# Fitting an antibody to a HicA family toxin

This site asks a binder to cover small nonpolar side chains while accommodating both acidic and basic neighbors. It spans strands, loops and a helix of a type II toxin-antitoxin system HicA family toxin from Synergistota. Burying nonpolar surface is generally favorable, whereas stripping water from a charge is costly unless a partner takes its place.

Target sequence: MSPTLPRLTGAEMIAFLKRCGFRRTRQRGSHVVMENDDGRVTVVPLHEGKTLGTGILKTILKSAGIAEDELRR

Starting antibody Fv: VH: EVQLQQSGAELVRPGALVKLSCKASGFTFTKNTMHWVKQRPEQGLEWIGRIFVRIGQPIYDPKFQGKASITADTSSNTAYLQLSSLTSEDTAVYYCARAKGKRSGLATDYWGQGTSVTVSS VL: DIQMTQSPASLSVSVGETVTITCRASENILFFLAWYQQKQGKSPQLLVYAADKLFDGVPSRFSGSGSGTQYSLKINSLQSEDFGNYYCQHAYPAFPITFGGGTKLEIK

The two are predicted to dock like this:
Amino acid sequence: MSPTLPRLTGAEMIAFLKRCGFRRTRQRGSHVVMENDDGRVTVVPLHEGKTLGTGILKTILKSAGIAEDELRR
Amino acid sequence: EVQLQQSGAELVRPGALVKLSCKASGFTFTKNTMHWVKQRPEQGLEWIGRIFVRIGQPIYDPKFQGKASITADTSSNTAYLQLSSLTSEDTAVYYCARAKGKRSGLATDYWGQGTSVTVSS
Amino acid sequence: DIQMTQSPASLSVSVGETVTITCRASENILFFLAWYQQKQGKSPQLLVYAADKLFDGVPSRFSGSGSGTQYSLKINSLQSEDFGNYYCQHAYPAFPITFGGGTKLEIK
Repeated sequence: MSPTLPRLTGAEMIAFLKRCGFRRTRQRGSHVVMENDDGRVTVVPLHEGKTLGTGILKTILKSAGIAEDELRR
Repeated sequence: EVQLQQSGAELVRPGALVKLSCKASGFTFTKNTMHWVKQRPEQGLEWIGRIFVRIGQPIYDPKFQGKASITADTSSNTAYLQLSSLTSEDTAVYYCARAKGKRSGLATDYWGQGTSVTVSS
Repeated sequence: DIQMTQSPASLSVSVGETVTITCRASENILFFLAWYQQKQGKSPQLLVYAADKLFDGVPSRFSGSGSGTQYSLKINSLQSEDFGNYYCQHAYPAFPITFGGGTKLEIK
């Protein structure tokens, strides 16, 4: 059994993605589009104070090409 | 000018393996995502997968897991699609396409000319 | 998976008419929607990305619209070179990506 993923809000996930070289490029309603310089794109739902569900968090990381272990650093 | 030059037509036997190439020029290969799309005769477009070129990480449609292998060679600016265990269902034209770098996400703005693969017994 | 339902499957129209093709996504795709034109024997060509942004060099008679799960491609004043197949595609970063089933546009 893998260790559980950290509980992050959308804002905390956006901050993490910025440290990974992603930048916010647009927002559509409550969804923030994050892109990096090598063509990777992911979308973060931003709901004030609400933590991301595990499925959504995994999808964000997979779309960004980021291993889940990077969240534990 | 952006160009995606695909390898030539393939005629192969069932059970064989084929490796298709897509050579990129006119843009920074490592700042892009390369996609592969299948089109069977008289049918629509079917996404196979993509590769994040800089990190060499492919993502596949589950229907192509185990069938397709996508790689990229940054020294030659070439993406590859390998198809294994070929059957008549694999007879199709295969396209490579570039997703526009920092914008639009996964929309594919330039497509190669396509490679015809025919699987015949 | 996000399924794309495209309609109509085929359409027979005259030059000069206005055409609308629709695409419905099974889930909200947040404007990550692209339209492609494919002429017989050719590779697909991008027309519209991000639901409503016209790709460079595409004639202004083409336009995209929509949001959420419902999107459309409109061709005003159809020209003879507009025949062919049209496909929508969700471009949402979620995996996997899917295309609509296509619309064959024929001259009447």

Binder residues are labeled heavy or light and numbered sequentially along each chain, without an antibody numbering scheme. All structures and outcomes here are computed predictions, untested by experiment. Each variant is made from and compared with the incumbent, the best design so far, which is initially the starting Fv.

## Heavy Phe52Met

Heavy Phe52, in CDR-H2, rests against target Arg40, Ser63 and Gly65. With methionine there, predicted affinity decreases sharply, and the binder has no reliable placement. A flexible chain may be a poor substitute for a flat ring on this surface.

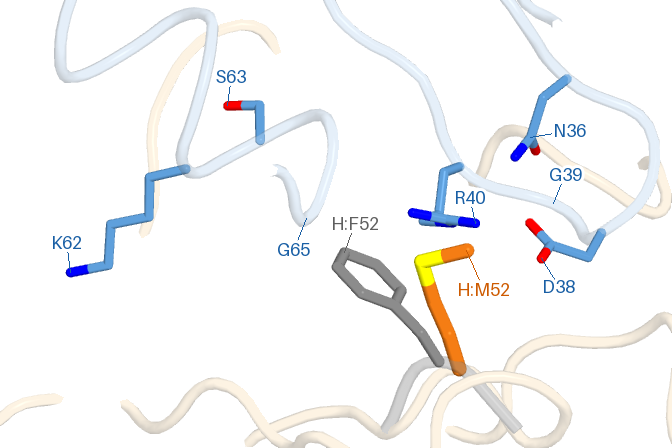
Heavy Phe52Met is laid onto the earlier pose, with the old side chain gray, the new one orange, and target residues including Arg40, Ser63 and Gly65 blue. Each close-up shows one of several predicted models, with close polar atoms joined by dashes; the discussion ignores those that don't recur across predictions.

## Heavy Gly101Asp

In CDR-H3, heavy Gly101 only grazes target Glu35 and Gly39. Aspartate is predicted to diminish binding. The resulting complex is uncertain, but the new acid could repel target Glu35 or restrict a backbone that needs glycine's freedom.

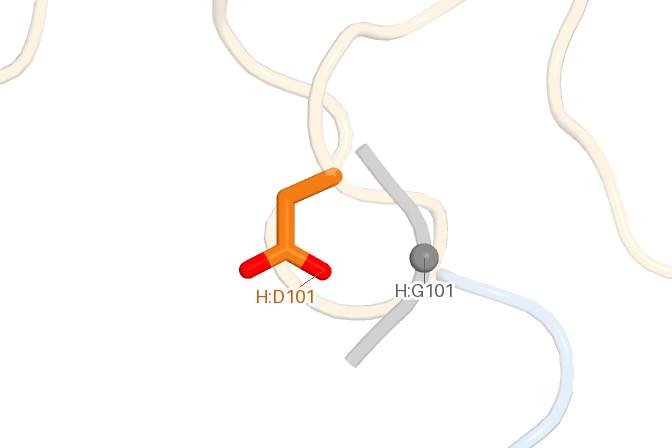
Heavy Gly101Asp appears with no target residue near enough to draw.

## Heavy Thr33Met

Heavy Thr33, in CDR-H1, makes marginal contact with target Gly39. Predicted affinity decreases with methionine, and no dependable arrangement emerges. The longer side chain may lack room beside the target's loop.

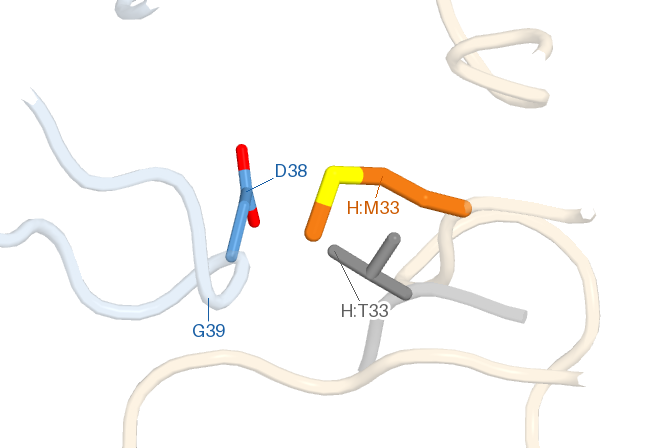
Heavy Thr33Met is shown with target Asp38 and Gly39.

## Heavy Arg54Lys and light Leu30Ile

Heavy Arg54 in CDR-H2 forms a salt bridge with target Asp38, while light Leu30 in CDR-L1 leans on target His31. These two conservative substitutions leave predicted affinity essentially unchanged, so the incumbent stays. Both new residues keep their packing partners, but the salt bridge disappears, suggesting that it is not essential.

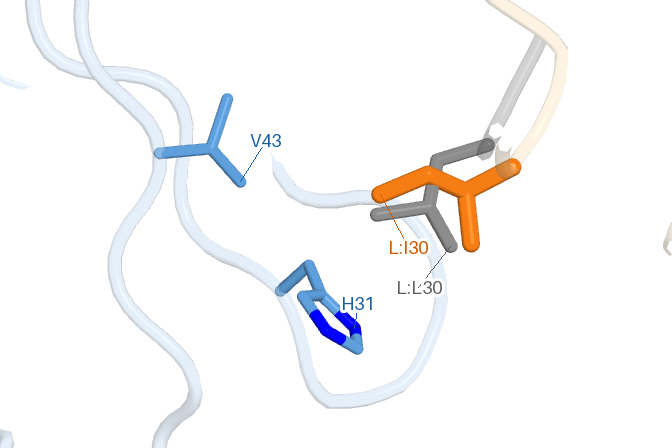
Light Leu30Ile is shown with target His31 and Val43.

## Heavy Phe52Ser

Serine replaces the heavy Phe52 ring that covers target Arg40, Ser63 and Gly65. This is predicted to diminish binding greatly. The binder cannot be placed with confidence; as with methionine, losing the broad aromatic face is a plausible cause.

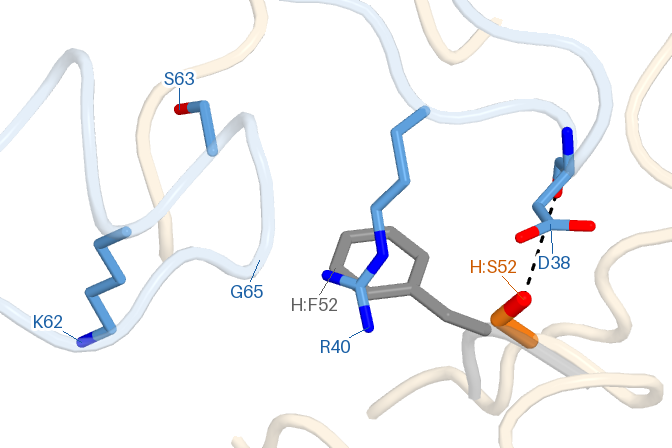
Heavy Phe52Ser appears near target Arg40, Ser63 and Gly65.

## Light Phe32Ser and light Ala50Val

Light Phe32 in CDR-L1 covers target Val33 and Val43, and light Ala50 in CDR-L2 brushes target Arg26 and Arg28. Changing both brings a large decrease in predicted affinity. No trustworthy contacts can be assigned, and this pair alone cannot show which substitution is responsible.

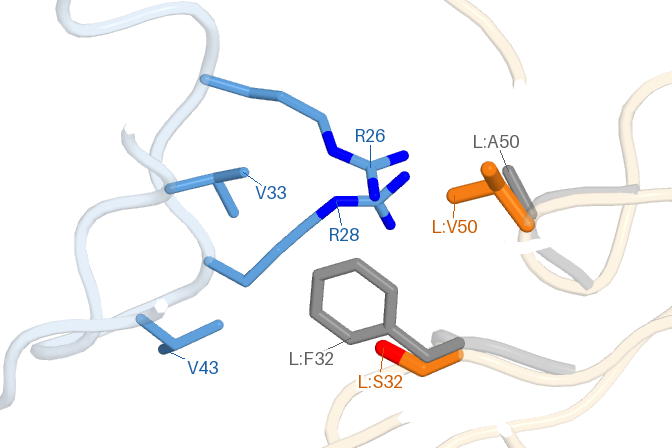
Light Phe32Ser and Ala50Val are laid onto the earlier pose beside target Arg26, Arg28, Val33 and Val43.

## Light Phe32Ser

Here light Phe32, the partner of target Val33 and Val43, changes alone. Predicted affinity again decreases steeply, with the docking unresolved. This substitution is therefore sufficient for a large loss, probably because small, polar serine cannot shield the valines. The separate effect of light Ala50Val remains unknown.

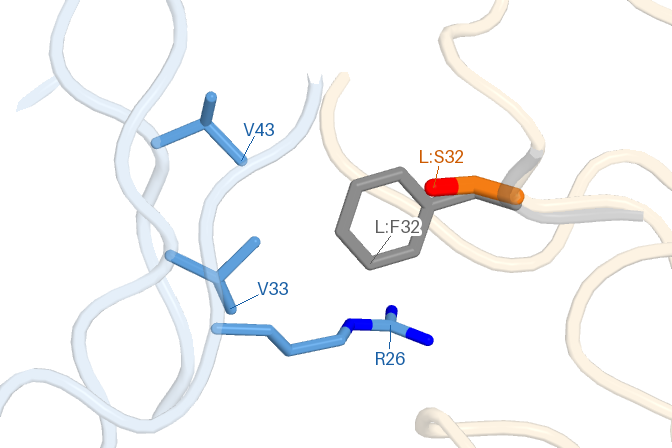
Light Phe32Ser is overlaid on the earlier pose with target Arg26, Val33 and Val43.

## Heavy Arg103Asp and light Pro93Ala

Heavy Arg103 in CDR-H3 scarcely reaches target Glu35. Light Pro93 in CDR-L3 lies along target Val41, Thr42 and Val43, and its backbone hydrogen-bonds to target Ser63. Together the substitutions are predicted to diminish binding severely, leaving no convincing complex. Aspartate might repel target Glu35, and alanine might loosen a loop that proline stiffens, but the effects cannot be separated.

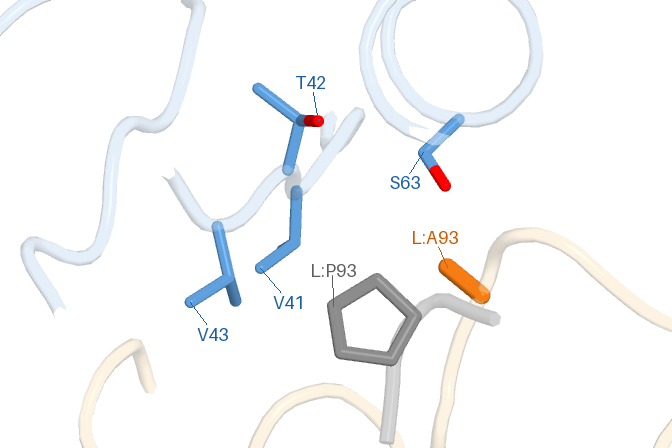
Light Pro93Ala is shown with target Val41, Thr42, Val43 and Ser63.

## Heavy Phe52Tyr and light Tyr92Leu

This variant adds a hydroxyl to heavy Phe52, which meets target Arg40, Ser63 and Gly65, and removes the light Tyr92 ring from target Val43. Predicted affinity decreases greatly, and the geometry becomes uncertain. The hydroxyl may crowd the site, leucine may cover the valine poorly, or both.

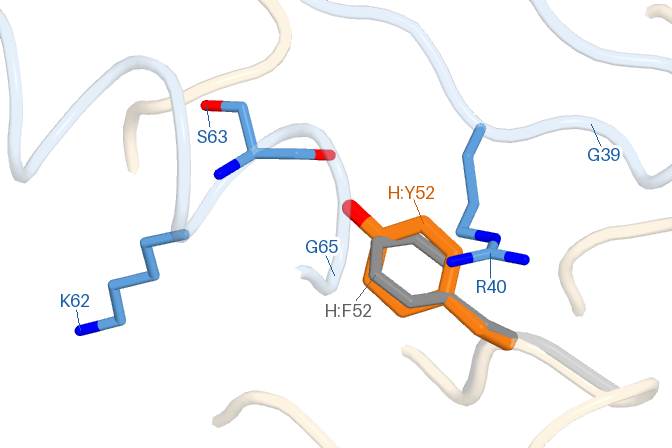
Heavy Phe52Tyr is laid onto the earlier pose near target Arg40, Ser63 and Gly65.

## Heavy Pro58Ala and heavy Arg103Gly

Heavy Pro58 in CDR-H2 has no persistent target contact, and heavy Arg103 only skims target Glu35. The pair is predicted to boost binding greatly, and both substitutions enter the incumbent.

Heavy Gly103 now hydrogen-bonds through its backbone to target Glu35, while heavy Ala58 still lacks a regular partner. Arginine might seem the natural match for an acid, but opposite charges help most when geometry brings them together. Glycine may instead let the main chain approach closely. An indirect contribution from heavy Pro58Ala cannot be excluded.

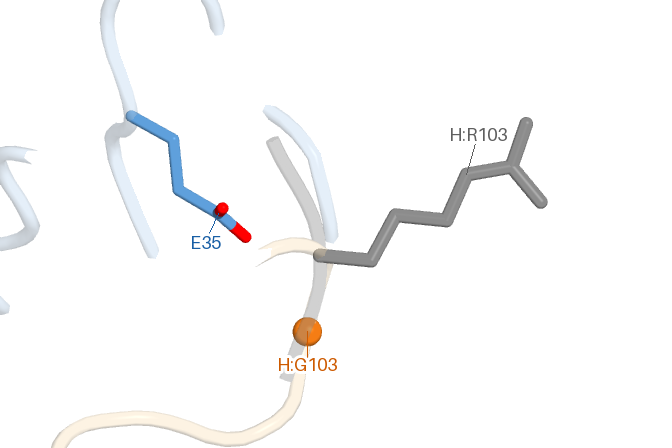
Heavy Arg103Gly is shown with target Glu35.

## Heavy Gly103Ser and light Phe32Tyr

Heavy Gly103 supplies that backbone bond to target Glu35, and light Phe32 sits on target Val33 and Val43. When both become hydroxyl-bearing residues, predicted affinity decreases.

The binder shifts. Heavy Ser103 hydrogen-bonds to target Arg23, while light Tyr32 bonds to target Thr25 and Glu35 and lies against Arg26, Val33 and Glu35. Other polar links appear, including a salt bridge from light Glu27 to target Arg28. However, heavy Arg54 loses its salt bridge, heavy Ile55 leaves target Arg40, and light Leu30 leaves target His31. The new bonds apparently do not repay the disrupted fit.

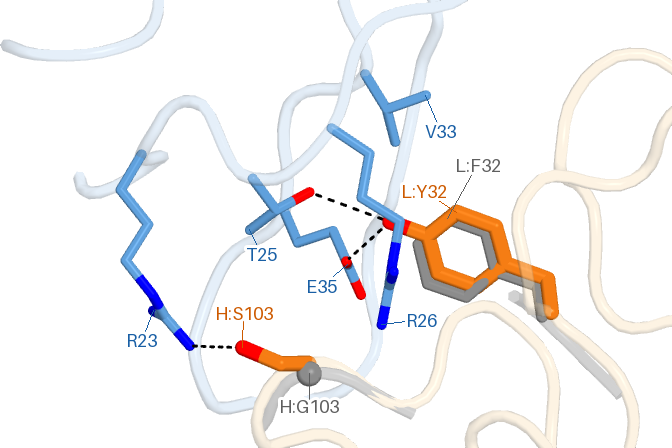
Light Phe32Tyr and heavy Gly103Ser appear with target Arg23, Thr25, Arg26, Val33 and Glu35, with the old binder laid onto the new pose.

## Light Tyr92Met and light Pro93Lys

Light Tyr92 touches target Val43, while light Pro93 spans target Val41 to Val43 and bonds to Ser63. Replacing both causes predicted affinity to decrease sharply, and no reliable interface remains. Likely costs include lost loop rigidity and a charge placed against nonpolar surface.

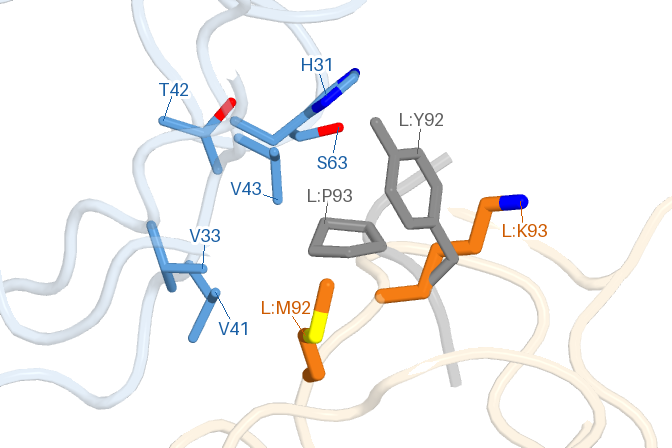
Light Tyr92Met and Pro93Lys are shown near target Val41, Thr42, Val43 and Ser63.

## Heavy Ile59Arg and heavy Gly103Arg

Heavy Ile59 in CDR-H2 rests on target Lys62, and heavy Gly103 bonds to target Glu35. Two arginines here are predicted to diminish binding drastically, with the binder's position left in doubt. One may repel target Lys62, while the other may undo the close backbone approach.

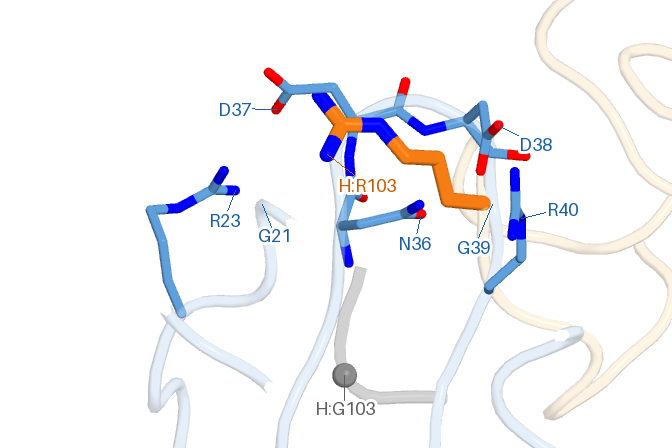
Heavy Gly103Arg is laid onto the earlier pose near target Arg23 and Asn36 through Arg40.

## Heavy Phe52Met and heavy Ile59Phe

In the incumbent, heavy Phe52 contacts target Arg40 and Gly65, and heavy Ile59 contacts target Lys62. A large decrease in predicted affinity follows their replacement. Both new residues retain those partners, so the contacts do not explain the result, though it agrees with the earlier loss from heavy Phe52Met alone.

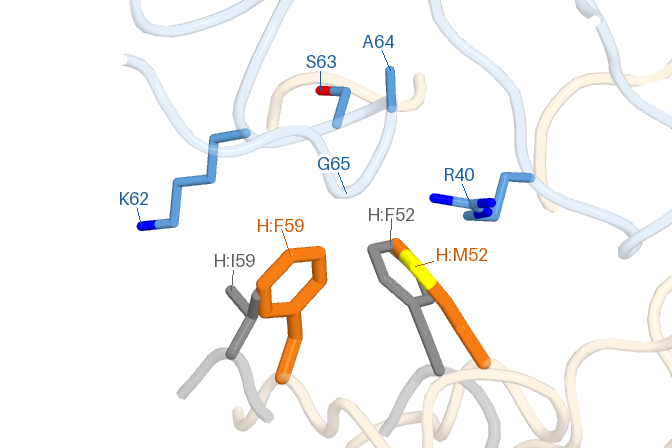
Heavy Phe52Met and Ile59Phe appear with target Arg40 and Lys62 through Gly65.

## Heavy Phe52Ile and light Phe95His

Two phenyl rings change: heavy Phe52 against target Arg40 and Gly65, and light Phe95 in CDR-L3 against target Ser63. The variant is predicted to diminish binding greatly.

Heavy Ile52 keeps only target Arg40, and light His95 hardly reaches target Ser63. Heavy Leu106 gains contact with target Val41, but heavy Ile59 loses target Lys62. Reduced coverage around the end of the helix may account for the loss.

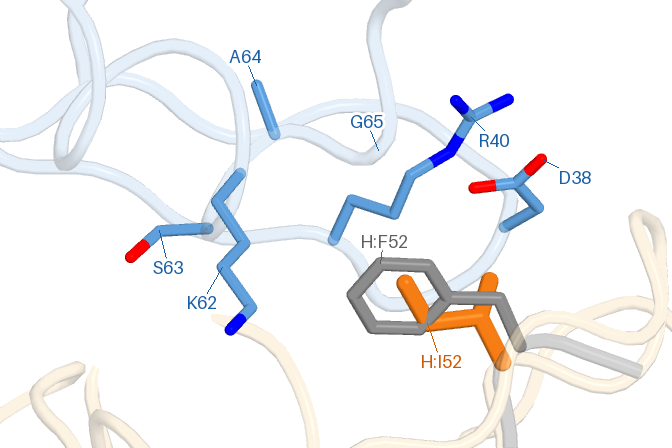
Heavy Phe52Ile is shown near target Arg40, Lys62 and Gly65.

## Light Ala94Phe

Light Ala94 in CDR-L3 makes only glancing contact with target Thr59 and Ser63. With phenylalanine, predicted affinity increases, and this variant becomes the incumbent.

The ring reaches target Val43 on a strand and Thr59, Ile60 and Ser63 on the helix. Because the substitution stands alone, the gain belongs to it. Phenylalanine probably fills a partly nonpolar space that alanine leaves open.

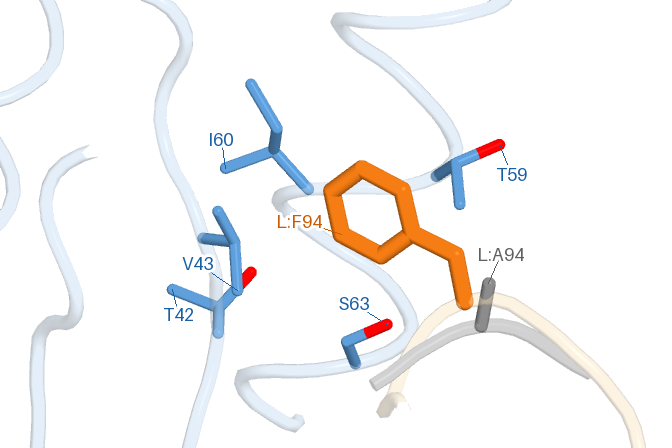
Light Ala94Phe appears among target Thr42, Val43, Thr59, Ile60 and Ser63.

## Heavy Asn32Ser and heavy Ala99His

Heavy Asn32 in CDR-H1 grazes target Asp38, while heavy Ala99 in CDR-H3 has no consistent target partner. The two substitutions are predicted to boost binding, and both are kept.

Heavy His99 hydrogen-bonds to the backbone of target Gly39, while heavy Thr33 loses the bond it makes there in the preceding incumbent. Heavy Ser32 remains peripheral, and heavy Arg54 comes near the like charge of target Arg40. Histidine may offer better bonding geometry, although neither substitution is tested alone.

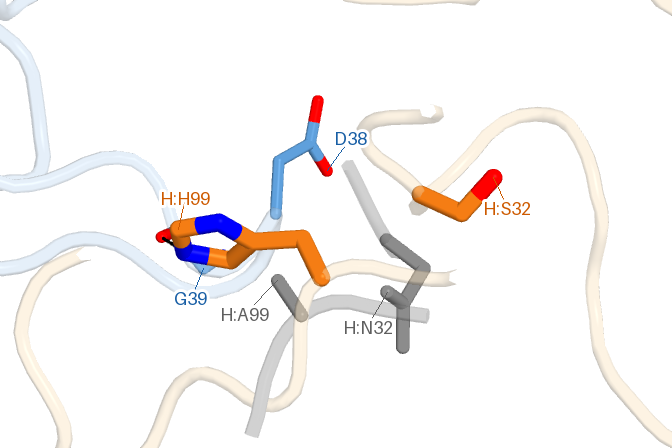
Heavy Ala99His and Asn32Ser are shown with target Asp38 and Gly39.

## The final design

The best design combines heavy Asn32Ser, Pro58Ala, Ala99His and Arg103Gly with light Ala94Phe. Its predicted affinity increases greatly over the start, and its interface is modelled with confidence.

Final sequence: VH: EVQLQQSGAELVRPGALVKLSCKASGFTFTKSTMHWVKQRPEQGLEWIGRIFVRIGQAIYDPKFQGKASITADTSSNTAYLQLSSLTSEDTAVYYCARHKGKGSGLATDYWGQGTSVTVSS VL: DIQMTQSPASLSVSVGETVTITCRASENILFFLAWYQQKQGKSPQLLVYAADKLFDGVPSRFSGSGSGTQYSLKINSLQSEDFGNYYCQHAYPFFPITFGGGTKLEIK

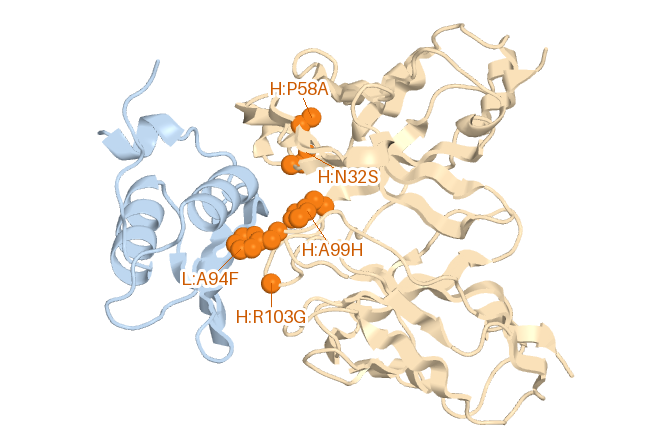
The final complex shows the target in pale blue, the binder in pale orange, and side chains that differ from the start as orange spheres.

## What this target wants

The predictions favor phenylalanine at three positions: heavy 52 against target Arg40 and Gly65, light 32 over target Val33 and Val43, and light 94 between strand and helix. They also support keeping light Tyr92, light Pro93 and heavy Ile59 for packing, though that evidence comes from paired substitutions.

For polar contacts, they favor hydrogen bonds involving backbone, with flexible glycine at heavy 103 beside target Glu35 and histidine at heavy 99 beside target Gly39. Each arrives with a second substitution, so its credit is provisional.

The predictions argue against replacing heavy Phe52, shrinking light Phe32 to serine, placing methionine at heavy 33 or aspartate at heavy 101, and trading established packing for additional polar contacts.